An arginine on one of the target's helices is the landmark of this site, with light-chain tyrosines of an antibody Fv lying against it. The target is a DNA-binding MarR family transcriptional regulator from Actinomycetota. All structures and effects on binding described here come from computation, and none has been measured.

Target sequence: MKSEWESADDSPGFLLWRVTLAWQRAMRTALAPHDLTHVQFVLLMSTWWLVEHDGPPTQQAVADHAGTDPMMTSQVLRKLADRDLLVRRADPADARARRLDLTAAGRDLLTGALADVERADREYFAAAGEDVAALVRGLRKLA

Starting Fv: VH: QVQLVQSGAEVKKPGASVKVSCKAFGYTFTDYRAHWVRQAPGQGLEWVGWINLDSGVRPYAQKFQGRVTMTRDTSISTAYMELSRLRSDDTAVYYCARFDVQRSIFDIWGQGTMVTVSS VL: DIQMTQSPSSVSASVGDRVTIACRASESIPNYLNWYQQRPGKAPQLLIYAADTLESGVPSRFSGSGSGTDFTLTINSLQPEDFATYYCQQGYRLKLTFGGGTKLEIK

Predicted starting complex, target first:
Amino acid sequence: MKSEWESADDSPGFLLWRVTLAWQRAMRTALAPHDLTHVQFVLLMSTWWLVEHDGPPTQQAVADHAGTDPMMTSQVLRKLADRDLLVRRADPADARARRLDLTAAGRDLLTGALADVERADREYFAAAGEDVAALVRGLRKLA
Amino acid sequence: QVQLVQSGAEVKKPGASVKVSCKAFGYTFTDYRAHWVRQAPGQGLEWVGWINLDSGVRPYAQKFQGRVTMTRDTSISTAYMELSRLRSDDTAVYYCARFDVQRSIFDIWGQGTMVTVSS
Amino acid sequence: DIQMTQSPSSVSASVGDRVTIACRASESIPNYLNWYQQRPGKAPQLLIYAADTLESGVPSRFSGSGSGTDFTLTINSLQPEDFATYYCQQGYRLKLTFGGGTKLEIK
Repeated sequence: MKSEWESADDSPGFLLWRVTLAWQRAMRTALAPHDLTHVQFVLLMSTWWLVEHDGPPTQQAVADHAGTDPMMTSQVLRKLADRDLLVRRADPADARARRLDLTAAGRDLLTGALADVERADREYFAAAGEDVAALVRGLRKLA
Repeated sequence: QVQLVQSGAEVKKPGASVKVSCKAFGYTFTDYRAHWVRQAPGQGLEWVGWINLDSGVRPYAQKFQGRVTMTRDTSISTAYMELSRLRSDDTAVYYCARFDVQRSIFDIWGQGTMVTVSS
Repeated sequence: DIQMTQSPSSVSASVGDRVTIACRASESIPNYLNWYQQRPGKAPQLLIYAADTLESGVPSRFSGSGSGTDFTLTINSLQPEDFATYYCQQGYRLKLTFGGGTKLEIK
């Protein structure tokens, strides 16, 4: 079998795979003091953002914003609610609909977790030095 | 009927510890959260902390860190607050209160437990 | 910490008067503001939650208003049983914090 790449270090896909795995380890390390998985953090962030910009979202709106599977989103949001980090309230305009909001505890936890994630993110990409801007520009074209 | 019943008044010397109990009646204890609020004589209300350690959020106000422990025994529907290394300025009525997470309110309060710290 | 500042610290008023109590948060707390009444020797009791929603059983002479940082409790047509201390409380961030209280004395 012959590859058009002479080494794994020449493949953008292979590098993306390696970087993603290493970056995810850094994120898990940053979130561990908060007892949060990365997907729990993403769903708290998405809920917070939607509340601040659109008002209390539906579960489907959170899944759409986070880019996560609806069934997994439901399961993770339930776990977050069991921890009192968010609540589901009846929609005043439609008693059959549920609207999500963070609790005081959820907002407090998210504030600390976000600071740690942003620090870990900066530290991870510091190795790229002056190339960070070019990396961001390239990633935007692909996103 | 729904109520919270607290243990009786305590008199302690500086440096001692106190453990206050709060027994729930008339509702499913594990469906709600217990918080502790204190009130020094002639003063306002001060939040001490809450019993939900599963959130990963710090459960106590910073001024009580290292001195307060909150526990529960679900088999007897009872919450506890223990405050150690007591000082004279810990003299207060200590309330337990049921927190309704859905409305973000304290809807049921215990009768209060007076803790007096004096030499 | 979100500091809650109540004013006035005390007020004397007559039966039938309209009394207004102010509460200011040190940062925005949208509508996450509650009001409690504490009669002498008793535990506090909820009056108003979500800034303006009366708890069940609270007389309609009580009303709440405000959002963000500035909130008001109003008692229209003061009654003798309204002699108490009133506390605001934010539910937006931990630590949950209370205002310093307003003691309402009936002339």

Numbering is sequential along each chain and follows no antibody scheme. In the starting model, light-chain Tyr32 and Tyr92 meet that arginine, target Arg107, and light-chain Leu94 covers the neighbouring Ala104, Ala105 and Asp108. Heavy-chain CDR-H1 and CDR-H2 gather around target Arg83 and Asp84, while CDR-H3 reaches the strand carrying target Val87 and Arg89. Each mutant is built from and compared with the baseline, the best design up to that point.

Heavy-chain L53P is predicted to destabilize the complex severely. Leu53, in CDR-H2, has no consistent contact with the target, so a lost contact does not explain why the mutant cannot be placed reliably. Proline restricts the backbone and may distort the loop where heavy-chain Asp54 and Ser55 make backbone hydrogen bonds with target Arg83. Leu53 stays.

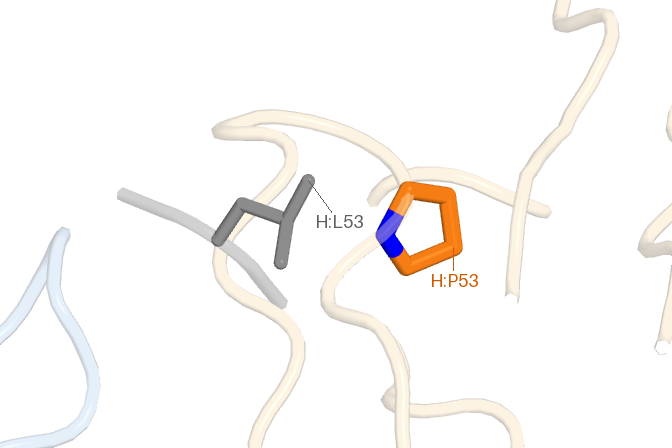
Heavy-chain L53P is laid onto the baseline pose, with the old side chain gray and the new one orange; target residues are blue in close-ups, but none is near enough to draw here. Here and below, any dashes link polar atoms that lie close in one sampled model; the text counts only contacts that most of the models share.

The pair of heavy-chain D54I and light-chain L96N comes out far behind in the prediction. In the baseline, Asp54 has its backbone hydrogen bond with target Arg83, and Leu96 in CDR-L3 only grazes target Ala104. The mutant has no dependable pose. A branched side chain might strain CDR-H2, or a polar one might unsettle CDR-L3, but the two effects cannot be separated.

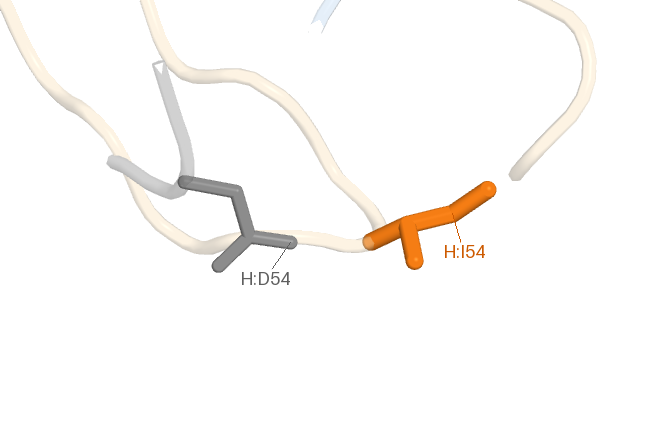
Heavy-chain D54I is overlaid on the baseline pose, with no target residue close enough to draw.

Light-chain R93S is predicted to be very harmful. Arg93 in CDR-L3 merely brushes target Ala104 and Thr111, which hardly accounts for the loss of a reliable binding mode. Its length or positive charge may be useful near the helix that carries target Asp108.

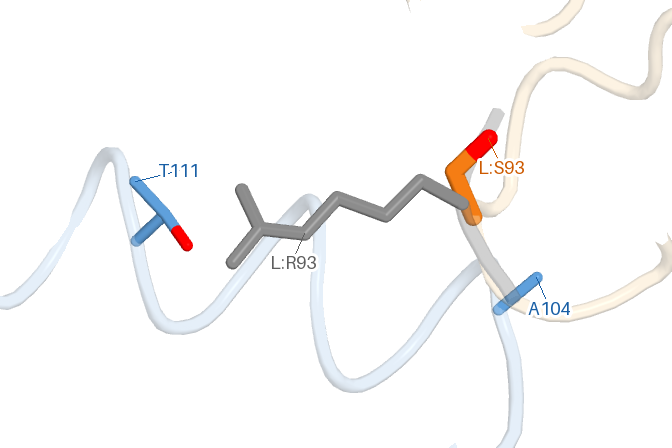
Light-chain R93S is shown on the baseline pose beside target Ala104 and Thr111.

With light-chain Y92D, the design falls far behind in the prediction. Tyr92, also in CDR-L3, rests against target Arg107 and forms a backbone hydrogen bond with it. Aspartate might seem a natural partner for arginine, yet the mutant finds no convincing placement. The broad aromatic face probably offers something that a short acid cannot.

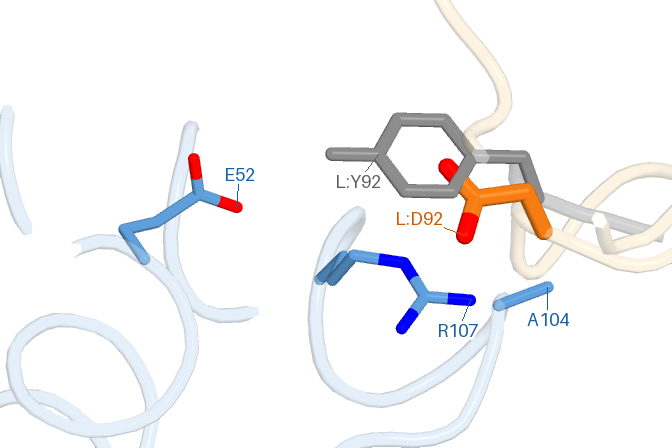
Light-chain Y92D is laid onto the baseline pose with target Glu52, Ala104 and Arg107.

Together, heavy-chain D54M and light-chain Y32F are predicted to be harmless, with no clear gain either. Met54 exchanges the backbone hydrogen bond with target Arg83 for packing against Arg83 and Leu85. Phe32 in CDR-L1 lacks the hydroxyl and loses the hydrogen bond to target Asp101, but its ring stays on target Arg107, which light-chain Arg93 now also contacts. The new packing may offset the lost hydrogen bonds. The baseline is unchanged.

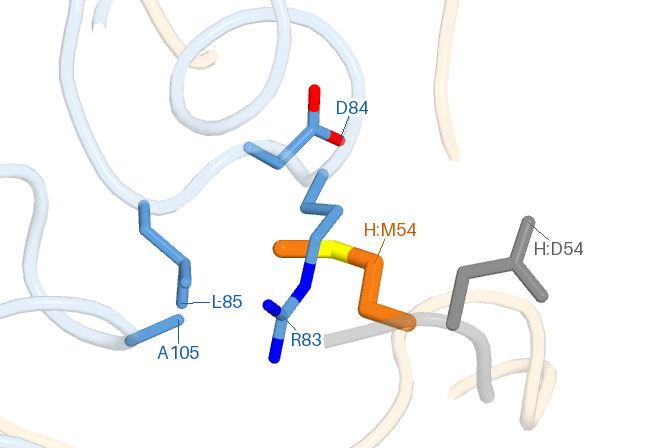
Heavy-chain D54M is shown with target Arg83, Asp84, Leu85 and Ala105.

Combining heavy-chain R33S with light-chain R93S is predicted to destabilize the complex greatly. Arg33 in CDR-H1 lies against target Asp84 and forms a salt bridge that serine cannot reproduce, while Arg93 has only its glancing contacts. No trustworthy pose emerges. Because R93S is already very harmful alone in the prediction, this mutant does not reveal what the salt bridge is worth.

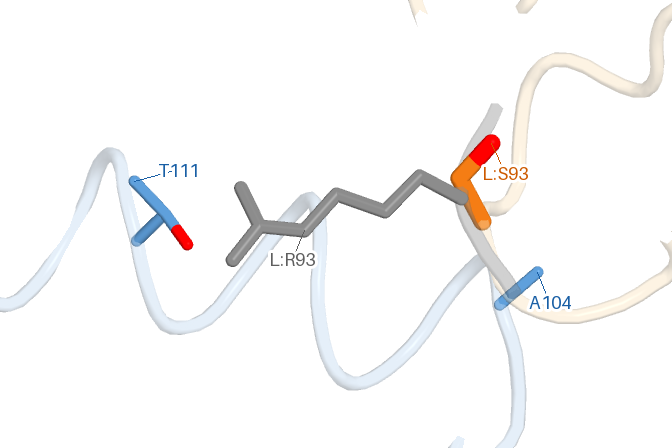
Light-chain R93S from the double mutant is overlaid on the baseline pose near target Ala104 and Thr111.

Light-chain Y92E comes out far behind in the prediction. Glutamate reaches farther than aspartate, but it also removes the ring that lies on target Arg107, and the pose again becomes uncertain. The two acids suggest that an opposite charge is no substitute for tyrosine here.

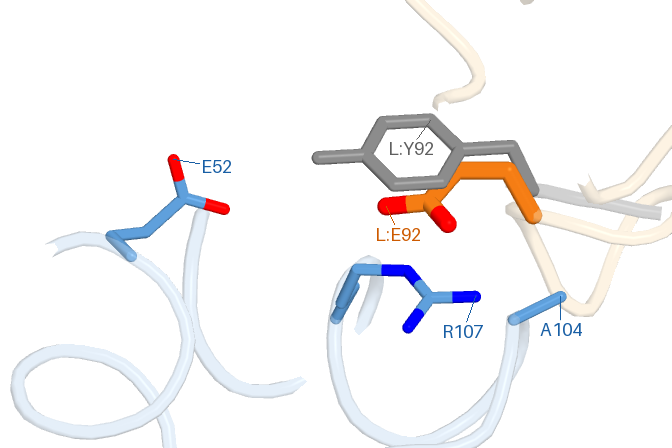
Light-chain Y92E is shown on the baseline pose with target Glu52, Ala104 and Arg107.

A large destabilization is predicted for light-chain L94D. Leu94 in CDR-L3 fits against target Ala104, Ala105 and Asp108, whereas the mutant has no well-defined placement. Aspartate would cover the alanine methyl groups poorly and bring a negative charge close to Asp108, and either could be costly.

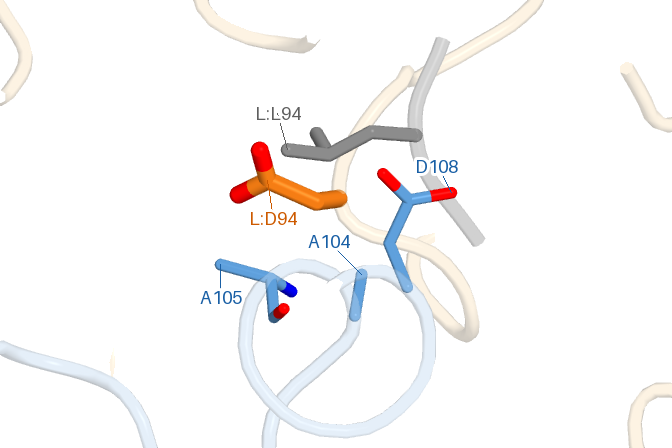
Light-chain L94D is laid onto the baseline pose facing target Ala104, Ala105 and Asp108.

Heavy-chain Q102E with light-chain L94F is predicted to be very harmful. Gln102 in CDR-H3 contacts target Val87 and has a backbone hydrogen bond with target Arg89, while Leu94 occupies the alanine patch. The mutant cannot be positioned with confidence. The added charge, the bulkier ring or both may be responsible.

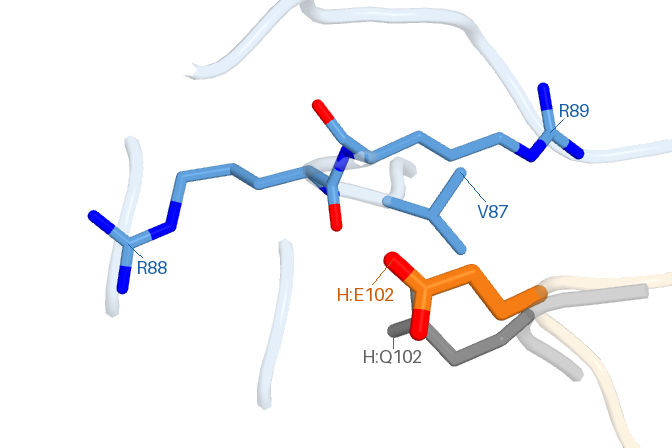
Heavy-chain Q102E is overlaid on the baseline pose alongside target Val87, Arg88 and Arg89.

Light-chain G91S comes out ahead in the prediction and enters the baseline. At this CDR-L3 position, glycine and serine both only skim target Ala104 and Arg107, so the contacts do not explain the gain. Serine may make the loop less flexible.

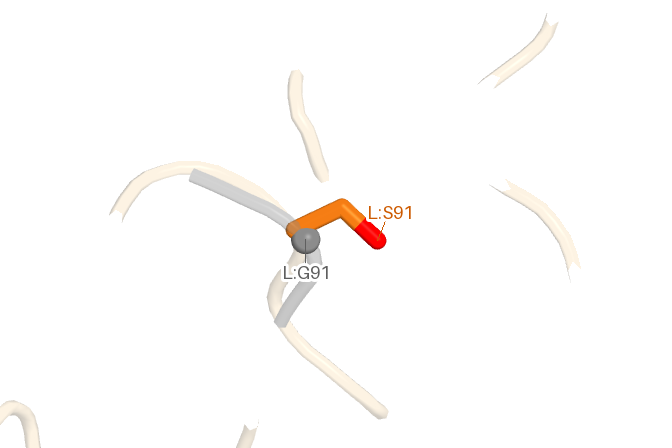
Light-chain G91S is shown with no target residue near enough to draw.

The mutant carrying heavy-chain V101E and light-chain Y92W lands far behind the new baseline in the prediction. Val101 in CDR-H3 makes a nonpolar contact with target Val87, and Tyr92 lies on target Arg107. No reliable pose remains after the changes. Glutamate may suit the valine surface poorly, and tryptophan may be too large, but neither is tested alone.

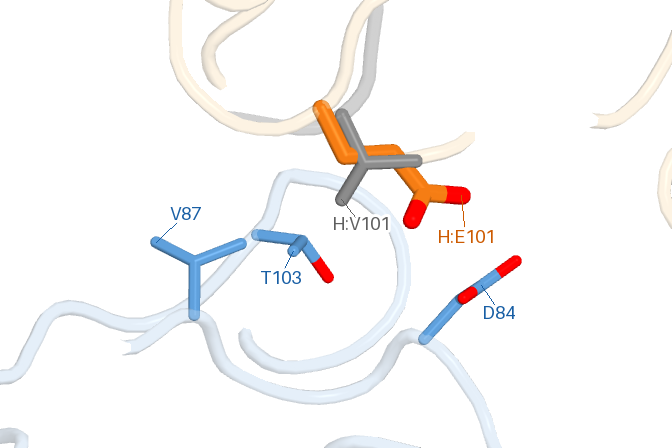
Heavy-chain V101E is laid onto the baseline pose with target Asp84, Val87 and Thr103.

Heavy-chain N52P is predicted to stabilize the complex and is carried forward. Asn52 in CDR-H2 lightly touches target Arg83 and Asp84, and Pro52 has no lasting target contact. Around it, however, heavy-chain Leu53 settles against Arg83 and Asp84, and heavy-chain Arg58 gains a backbone hydrogen bond with target Asp108, although light-chain Leu94 loses its packing against target Ala105. Proline here seems to shape the loop so that its neighbours engage, in contrast to proline one position later.

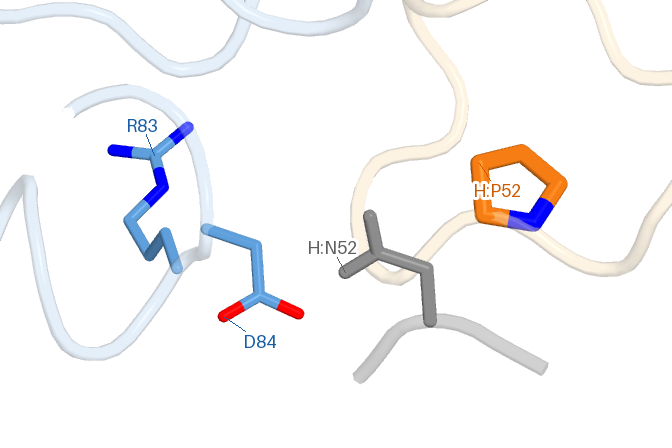
Heavy-chain N52P is shown near target Arg83 and Asp84.

Heavy-chain R58P is predicted to be harmful. In this baseline, Arg58 of CDR-H2 engages target Asp108 through a salt bridge, packing and a backbone hydrogen bond. Pro58 has neither the charge nor a backbone NH and scarcely reaches Asp108, which probably explains the loss. Elsewhere, light-chain Leu94 regains target Ala105, and heavy-chain Gln102 loses its packing against target Val87. Arg58 is retained.

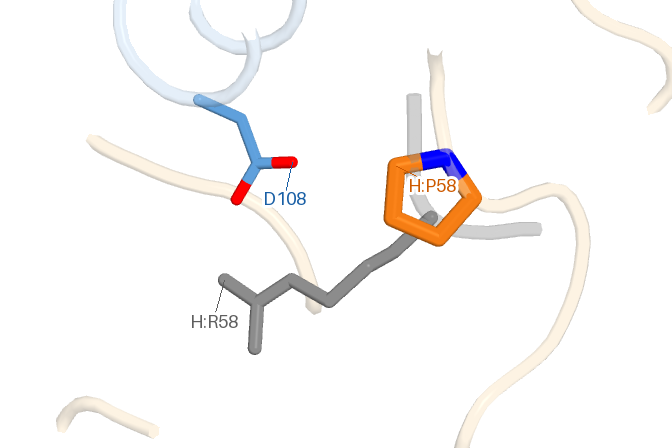
Heavy-chain R58P is shown next to target Asp108.

Pairing heavy-chain L53W with light-chain Y92E is predicted to destabilize the complex severely. Leu53 now lies against target Arg83 and Asp84, and Tyr92 hydrogen-bonds to target Glu52 in addition to its contacts with Arg107. The mutant has no credible pose. Glutamate would remove the ring and could repel Glu52. Since Y92E alone fares so poorly in the earlier background, little can be concluded about Trp53.

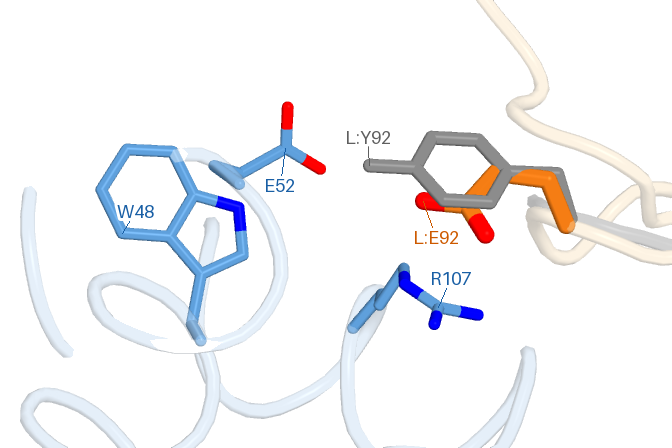
Light-chain Y92E is overlaid on the baseline pose with target Trp48, Glu52 and Arg107.

Light-chain S91G and K95P are jointly predicted to be helpful, and both pass into the baseline. The restored Gly91 grazes target Ala104 and Arg107, where Ser91 grazes only Ala104, and neither lysine nor proline at position 95 has a stable target contact. Between them in CDR-L3, Arg93 gains packing against target Asp108, and Leu94 recovers target Ala105. Meanwhile, heavy-chain Leu53 loses its packing against target Arg83, and heavy-chain Arg58 gives up its packing and backbone hydrogen bond with Asp108. Proline may set CDR-L3 in a useful shape, but the gain can only be assigned to the pair.

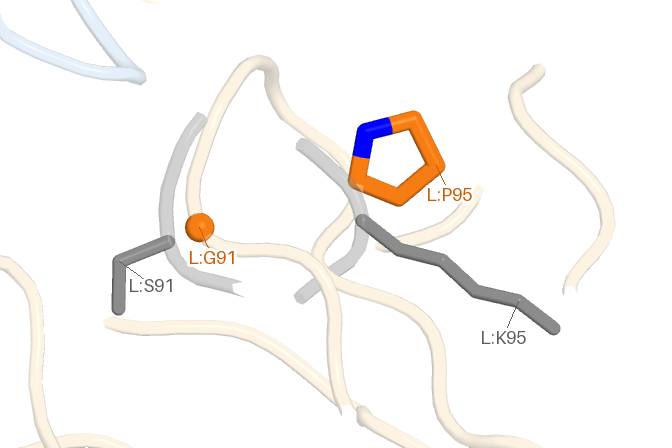
Light-chain S91G and K95P are shown with no target residue close enough to draw.

Light-chain L94Y comes out far behind in the prediction. Tyr94 still covers target Ala104, Ala105 and Asp108, but the backbone-to-backbone hydrogen bond that Leu94 makes with Ala104 is gone. The larger side chain may hold the loop away from the helix. A close approach of like charges between heavy-chain Asp54 and target Asp35 also disappears, without rescuing the mutant.

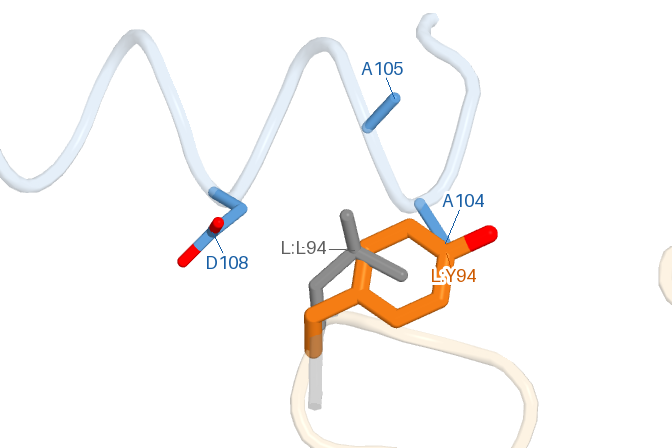
Light-chain L94Y is shown against target Ala104, Ala105 and Asp108.

The best design of the series differs from the start by heavy-chain N52P and light-chain K95P, with light-chain position 91 back at glycine. It comes out far ahead of the start in the prediction, and its interface is modelled with moderate confidence.

Final Fv: VH: QVQLVQSGAEVKKPGASVKVSCKAFGYTFTDYRAHWVRQAPGQGLEWVGWIPLDSGVRPYAQKFQGRVTMTRDTSISTAYMELSRLRSDDTAVYYCARFDVQRSIFDIWGQGTMVTVSS VL: DIQMTQSPSSVSASVGDRVTIACRASESIPNYLNWYQQRPGKAPQLLIYAADTLESGVPSRFSGSGSGTDFTLTINSLQPEDFATYYCQQGYRLPLTFGGGTKLEIK

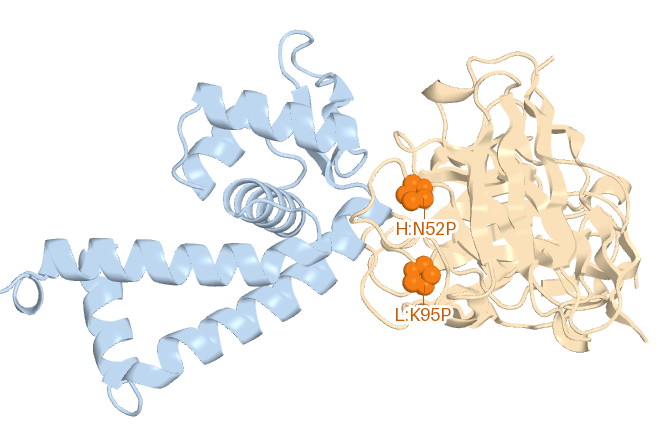
The whole final complex is shown with the target pale blue, the Fv pale orange and the side chains that differ from the start as orange spheres.

Against this target, the predictions favor a light chain fitted closely to the helix that runs through target Ala104 to Asp108. Target Arg107 is best met by aromatic rings at light-chain positions 32 and 92. Tyr92 also hydrogen-bonds to target Trp48 and Glu52 in the final model, while phenylalanine at 32 appears tolerable in the one pairing tried. Light-chain position 93 favors arginine over serine, and position 94 favors a medium-sized nonpolar leucine that covers the alanines and lets the backbones meet.

On the heavy chain, the favored design pairs Arg33 with target Asp84, Asp54 with target Arg83, and Arg58 with target Asp108, although methionine at 54 is tolerated alongside light-chain Y32F. Heavy-chain Trp50 and Leu53 lie against target Ala105 and Asp84 respectively, and heavy-chain Val101 and Gln102 present uncharged side chains to the target's Val87 strand. Most of these heavy-chain roles rest on modelled contacts and are not isolated by a single mutation.

The predictions also favor proline at heavy-chain 52 and, together with Gly91, at light-chain 95, both positions without lasting target contact. They argue against proline at heavy-chain 53 or 58, acids at light-chain 92 or 94, and a bulky ring such as tyrosine at light-chain 94.